Client: The target is the co-chaperonin GroES from Katanobacteria. Its sequence: MASASKIKPLFDYLLVEPMQKDTTLPSGIVIPDTAKEKPLEGRVISVGSGKRDDSGNRIPMEIKAGDVVMFKKWGGTDIKLDGKDMLLIKEEDILAIVEG

My starting binder is an antibody Fv: VH: QVQLTESGPGLVAPSQSLSITCTVSGFTYTNYDDHWVRQPPGKGLEWLVVIWSDGSTYYNSALKSRLSISKDNSKSQVFLKMNSLQTDDTAMYYCARDGYKMYWGQGTTLTVSS VL: DIELTQSPATLSVTPGDSVSLSCRASQSIDDYLHWYQQKSHESPRLLIKYASTLASGIPSRFSGSGSGTDFTLSINSVETEDFGMYFCQQRYSYPDTFGGGTKLEIK

Predicted starting complex, target first:
Amino acid sequence: MASASKIKPLFDYLLVEPMQKDTTLPSGIVIPDTAKEKPLEGRVISVGSGKRDDSGNRIPMEIKAGDVVMFKKWGGTDIKLDGKDMLLIKEEDILAIVEG
Amino acid sequence: QVQLTESGPGLVAPSQSLSITCTVSGFTYTNYDDHWVRQPPGKGLEWLVVIWSDGSTYYNSALKSRLSISKDNSKSQVFLKMNSLQTDDTAMYYCARDGYKMYWGQGTTLTVSS
Amino acid sequence: DIELTQSPATLSVTPGDSVSLSCRASQSIDDYLHWYQQKSHESPRLLIKYASTLASGIPSRFSGSGSGTDFTLSINSVETEDFGMYFCQQRYSYPDTFGGGTKLEIK
């Protein structure tokens, strides 16, 4: 129902809302305590219909609306919808789905 | 709309301490890191320190004994302190915020001179 | 610390030329190599993220390649606004480090 869903991603793109810090969301993925960059989390608002293969068939998306995903910093392209910053990210640039 | 503004003393004497404040406006997300980077005149960039949104830190080891970073989330401010200043600490000091994209301040000049 | 060596230190070119800038890491950093442009009296501007991905708003004449230890920034048909300093940065492990820079200047 939200007005922010007026954009439909094409191909294998996802529309992702970057997560605010929220103590109620589980973070069950174990990330080693290293000096490397820490990934970001976001909620998938909508997904594209999938890429087409060489025969013209859609390759189904594995990620669905409502999923919480992890992705590299500076991932995707930022866009503004209804005053909110959102991200368009390719499915291949998603590192993991956060299981609740 | 997101703005980072550094403020500092401008000119200090050798052996004194530096305190610089980075004030962030227009940023509403809580999952980010803040960095300090400096650039001596006519030279390259030197990364100094990062502080994550949860307060954890990592310092450039060459400068660790002289650096301290802290923040006040209620004021959206990040603070850099550096002790025992020398003339080669003269540089432009930048704060930067790294969230889902990278934001840089305009920098503030520190001159260390007697 | 991971050392980044940029070469050449200076490139003097005429607008319209195509150029390549090199950045070499002292150890493998996978694709955790980013490129920045810095014009006189300005803050650094991210050009290329993760070795080859163009940052938002950056013209397509810029491109990046490489992985591991050898990385290249290419500019196809240099424009007058492209003159300035170019730095590579690794964020594979802390501390973050930058290369010494390549100055792109008009011939």

Where does it sit?

Consultant: Across strands and loops that mix nonpolar P18, L40 and W74 with charged residues such as E37, K73 and D78. Numbering is sequential along each chain; H: and L: mark the binder's heavy and light chains, and unprefixed residues are the target's. All structures and binding effects here are computed and await experimental confirmation.

Client: Could H:G99F with L:Y32K give a tighter hold?

Consultant: Yes, a much tighter predicted hold. In CDR-H3, glycine only grazes the target, whereas phenylalanine rests against P18 and L40, plausibly burying nonpolar surface. L:K32 trades a faint contact with K72 for one with E37. The pair shares the credit, and this mutant becomes the running best.

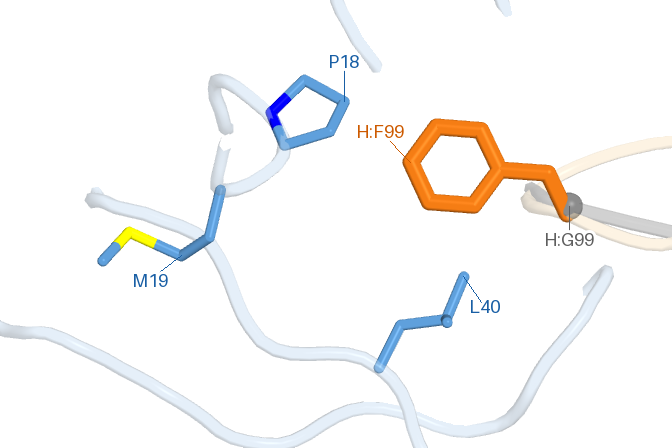
H:G99F beside P18, M19 and L40, with the old side chain gray, the new one orange and target residues blue. Here and below, any dashes link polar atoms that lie close in one sampled model; the text follows the consensus of the predictions, so the two can differ.

Client: Does adding L:D31Y and L:K49L improve binding?

Consultant: No, predicted binding is far worse. Framework residue L:K49 lies against W74 and hydrogen-bonds to the W74 and G76 backbone, which leucine's side chain cannot do. L:D31 only brushes K72. The mutant has no reliable pose, so the cause is uncertain.

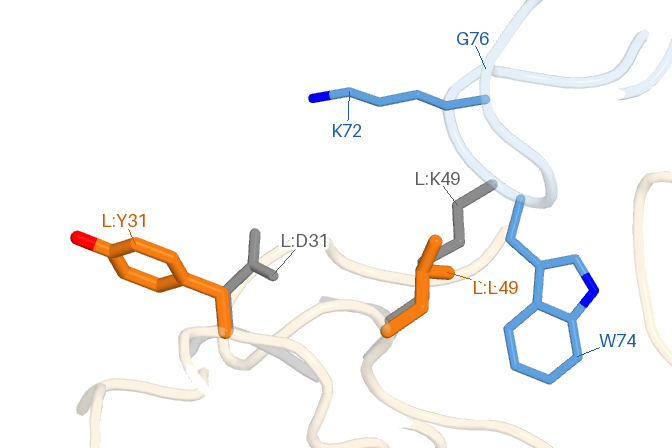
L:K49L and L:D31Y with K72, W74 and G76.

Client: Might H:Y29F with L:S93F bind more poorly?

Consultant: Yes, much poorer binding is expected. In CDR-H1, phenylalanine keeps tyrosine's packing on P18, M19 and Q20, while L:F93 loses just a marginal contact with K36. The contacts don't explain the drop.

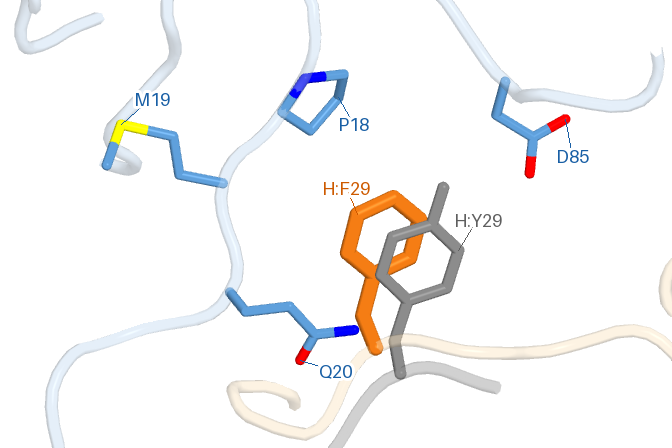
H:Y29F with P18, M19, Q20 and D85.

Client: Suppose H:T30W and H:M102V are introduced. What happens?

Consultant: Binding is predicted to weaken. H:T30 hydrogen-bonds to the Q20 and D22 backbone; tryptophan leans on K21 and L25 without those bonds, perhaps too bulky for that fit. H:V102 still touches W74, as methionine does.

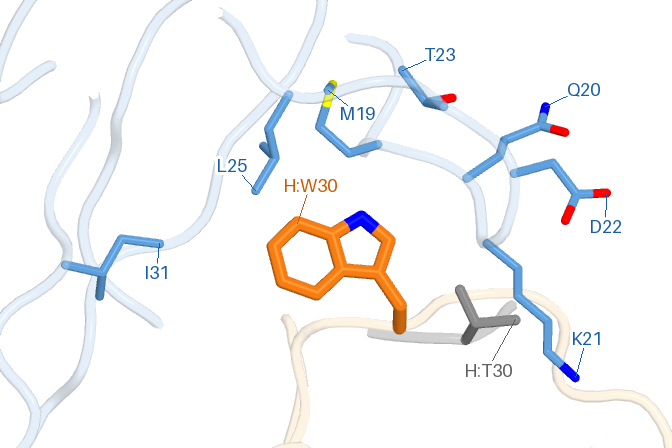
H:T30W with Q20, K21, D22 and L25.

Client: Choose a label for H:D33P with L:D96E: beneficial, detrimental or neutral.

Consultant: Strongly detrimental, by prediction. H:D33 forms a salt bridge with K73, and L:D96 with K36. Proline removes one charge and constrains the backbone; glutamate lengthens the other side chain. Either could upset the pairing, but no dependable pose emerges.

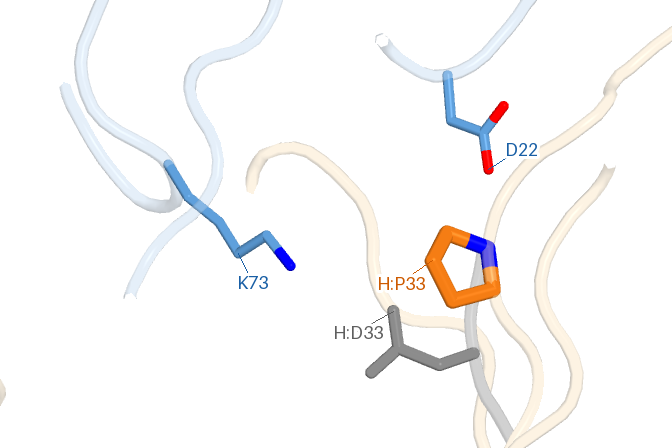
H:D33P with D22 and K73.

Client: Could H:F99L with L:R91G tighten the hold?

Consultant: No, the modelled hold is far looser. Leucine offers P18 and L40 less surface, and glycine removes a CDR-L3 side chain lying against K36 and W74. Lost packing is a reasonable guess, though the mutant's placement is unresolved.

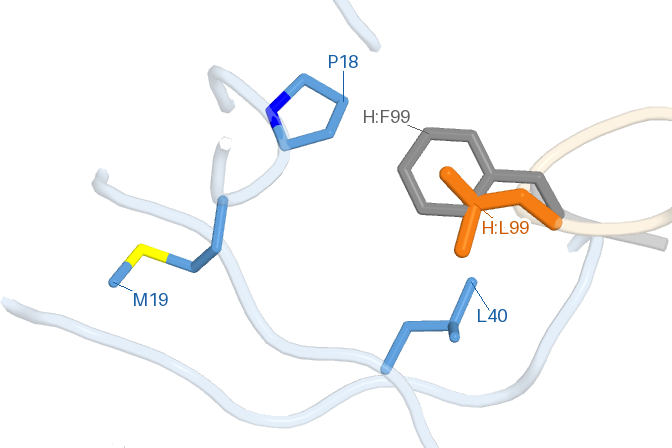
H:F99L with P18, M19 and L40.

Client: Do L:Y50R and L:S93N make it bind better?

Consultant: No, it is predicted to bind worse. In CDR-L2, L:Y50 packs against E37, K72 and W74 and hydrogen-bonds to E37 and the K73 backbone. Arginine keeps W74 and reaches G75 and the target's D93, but that new salt bridge may not repay losing the ring. L:N93, like serine, just skims K36.

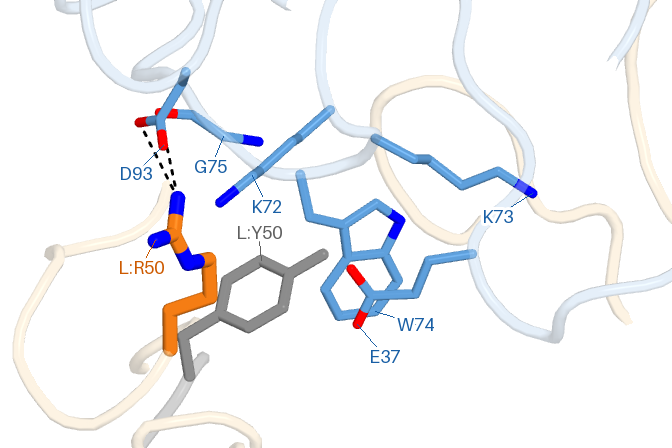
L:Y50R with E37, K72, W74, G75 and D93.

Client: Might H:Y100N with L:K49L bind more poorly?

Consultant: Yes, far poorer binding is expected, with no trustworthy pose. H:Y100 covers P18, D78, D85 and L87 and hydrogen-bonds to D85; asparagine is probably too small to do all that. L:K49L again removes a backbone-binding amine, so the blame cannot be divided.

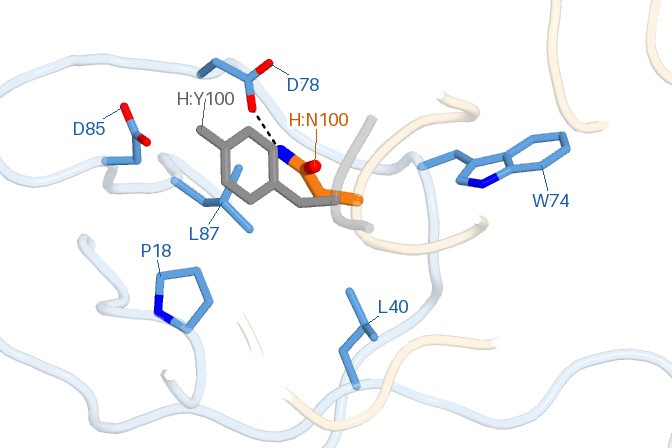
H:Y100N with P18, D78, D85 and L87.

Client: Suppose we introduce L:I29V and L:Y50F?

Consultant: Predicted binding improves, making this the running best. L:F50 stays against K72 and W74 but gives up tyrosine's hydrogen bonds, while L:29 has no stable target contact either way. Given the arginine mutant, the ring seems to matter more than the hydroxyl, although the gain has no clear explanation in the contacts.

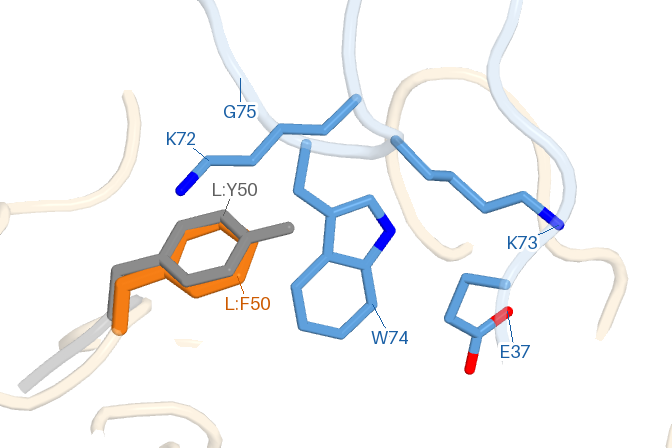
L:Y50F with E37, K72, K73 and W74.

Client: How would you label H:D98R with L:H34L?

Consultant: Highly detrimental in the prediction. H:D98 pairs with K73 and hydrogen-bonds to W74, which L:H34 also touches. Arginine would put positive charge beside K73, and leucine removes a ring from beside W74. Without a credible pose, both explanations remain tentative.

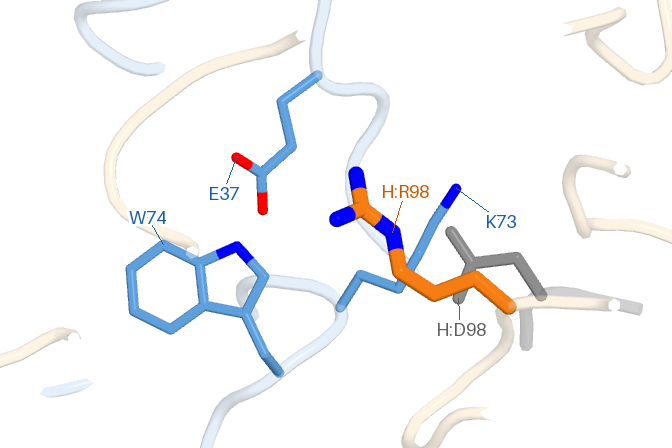
H:D98R with E37, K73 and W74.

Client: Could L:S56Y with L:R91H give a tighter hold?

Consultant: No, a much looser one is predicted, and the pose is uncertain. L:S56 hydrogen-bonds to D78, where tyrosine may not fit. L:R91 forms a salt bridge with E37 and rests on W74; histidine, shorter and mostly neutral, is unlikely to do both.

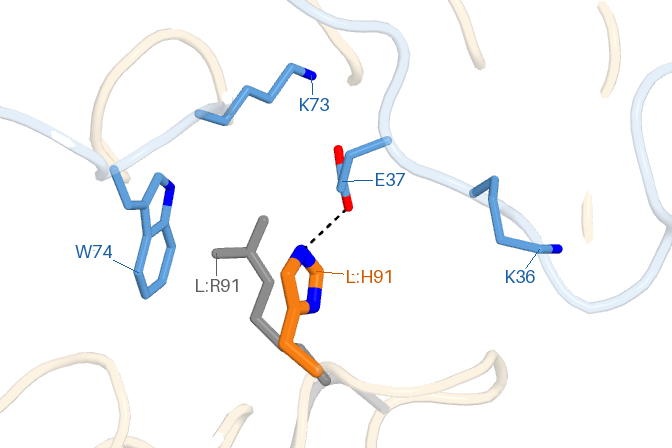
L:R91H with K36, E37, K73 and W74.

Client: Does binding go up with H:T28H and H:Y29H?

Consultant: No, computed binding goes down. H:T28 loses its hydrogen bond to Q20, and H:H29 only grazes the P18, M19 and Q20 stretch that tyrosine covers. The smaller, more polar ring seems a poorer match there.

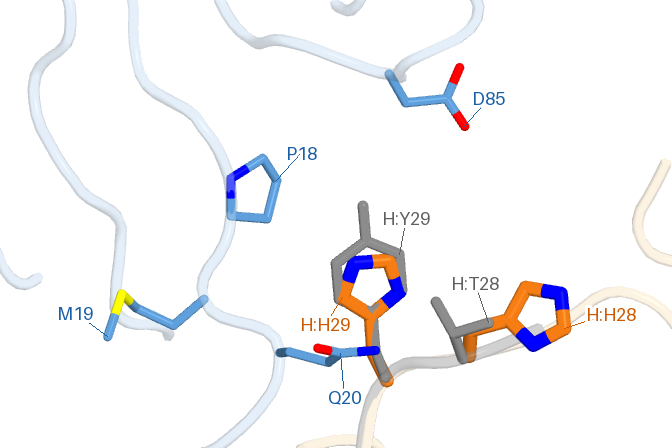
H:Y29H and H:T28H with P18, M19, Q20 and D85.

Client: Might H:F99G with L:D31Y bind more poorly?

Consultant: Yes, it is expected to bind far more poorly. Restoring glycine removes the packing on P18 and L40, and H:T30 loses its bonds to Q20. That supports a role for the phenylalanine, though L:Y31, with no lasting target contact, may contribute to the loss.

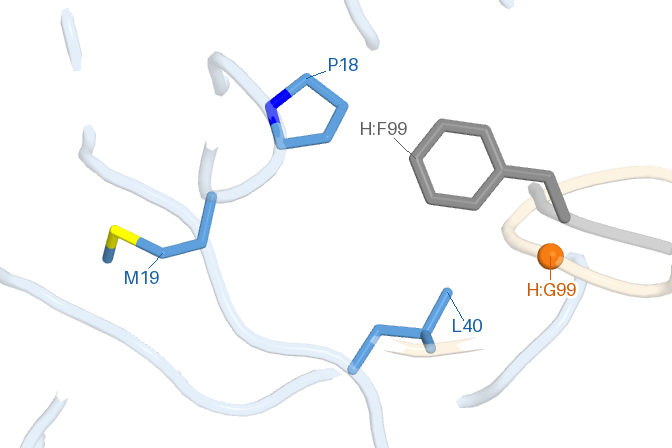
H:F99G with P18, M19 and L40.

Client: Suppose H:F99L and L:R91G go into the present running best?

Consultant: Predicted binding again falls sharply. This time a pose shows leucine keeping L40 but missing P18. L:G91 loses the E37 salt bridge and W74 packing, and only brushes K36. Both sides of the interface appear to suffer.

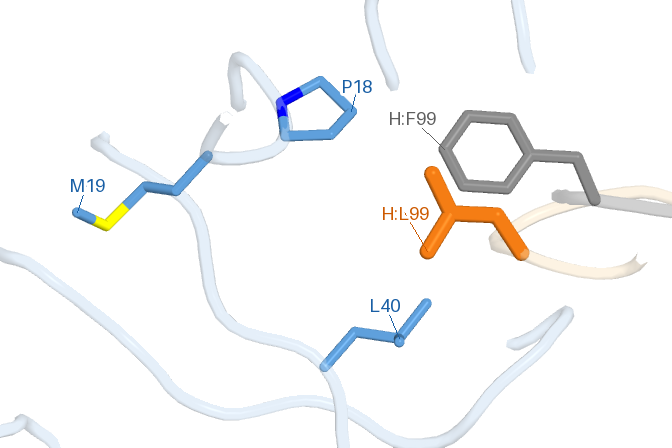
H:F99L with P18, M19 and L40.

Client: Which label suits H:N31Q with H:F99Y?

Consultant: Detrimental, as modelled. Glutamine still touches D22 but loses asparagine's hydrogen bond to it. H:Y99 keeps P18 and L40 and adds a bond to the M19 backbone. The lost bond or the cost of burying a hydroxyl could outweigh that gain.

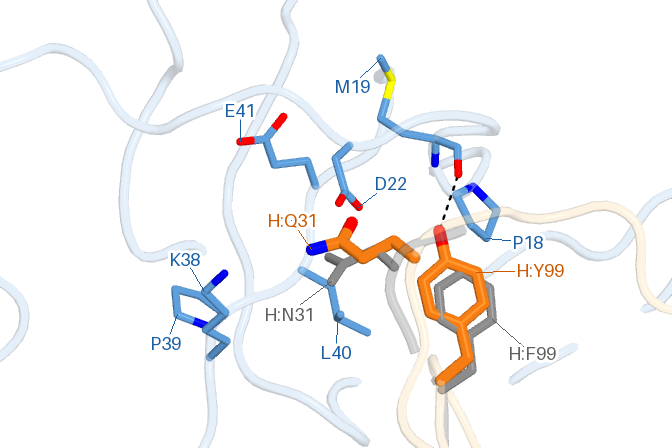
H:F99Y and H:N31Q with P18, M19, D22 and L40.

Client: Could H:W52K with L:D31T tighten the hold?

Consultant: Yes, the predicted hold is tighter. In CDR-H2, tryptophan has no consistent target contact, whereas lysine pairs with E37 and hydrogen-bonds to the K36 backbone, despite K73 nearby. L:T31 loses a faint K72 contact, and neighboring L:K32 gains a salt bridge with the target's D33. Better charge matching probably helps, and both mutations stay.

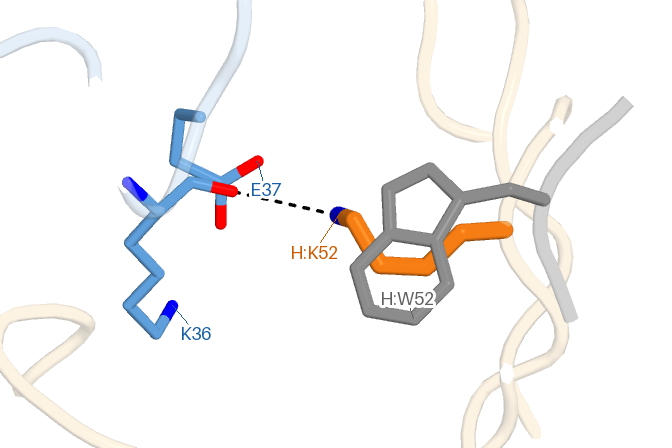
H:W52K with K36 and E37.

Client: Which design is best overall?

Consultant: That last mutant, predicted to bind far better than the start, with a confidently modelled interface. It carries H:W52K, H:G99F, L:I29V, L:D31T, L:Y32K and L:Y50F.

Its sequence: VH: QVQLTESGPGLVAPSQSLSITCTVSGFTYTNYDDHWVRQPPGKGLEWLVVIKSDGSTYYNSALKSRLSISKDNSKSQVFLKMNSLQTDDTAMYYCARDFYKMYWGQGTTLTVSS VL: DIELTQSPATLSVTPGDSVSLSCRASQSVDTKLHWYQQKSHESPRLLIKFASTLASGIPSRFSGSGSGTDFTLSINSVETEDFGMYFCQQRYSYPDTFGGGTKLEIK

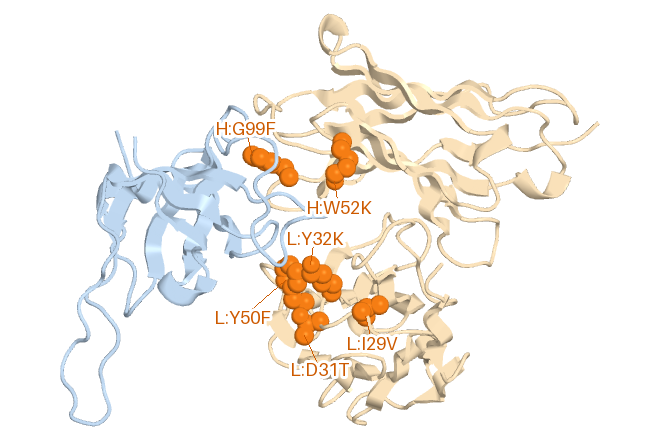
The whole final complex, target pale blue and binder pale orange, with side chains that differ from the start as orange spheres.

Client: So what does this target want?

Consultant: Mutations come in pairs, so single-position preferences are inferences. The predictions favor aromatic cover around P18: phenylalanine at H:99, reaching L40, and tyrosines at H:29 and H:100. They favor surrounding W74 with L:H34, L:K49, L:F50, L:R91 and H:M102.

They also favor matched charges: aspartates at H:33 and H:98 for K73 and at L:96 for K36, and positive side chains at H:52 and L:91 for E37, H:101 for D78 and L:32 for the target's D33. Small hydrogen-bonding residues suit H:30, H:31 and L:56.

They argue against shrinking H:99, H:100 or L:91, losing the L:50 ring or L:49 amine, removing negative charge beside K73, and adding bulk at H:30 or L:56.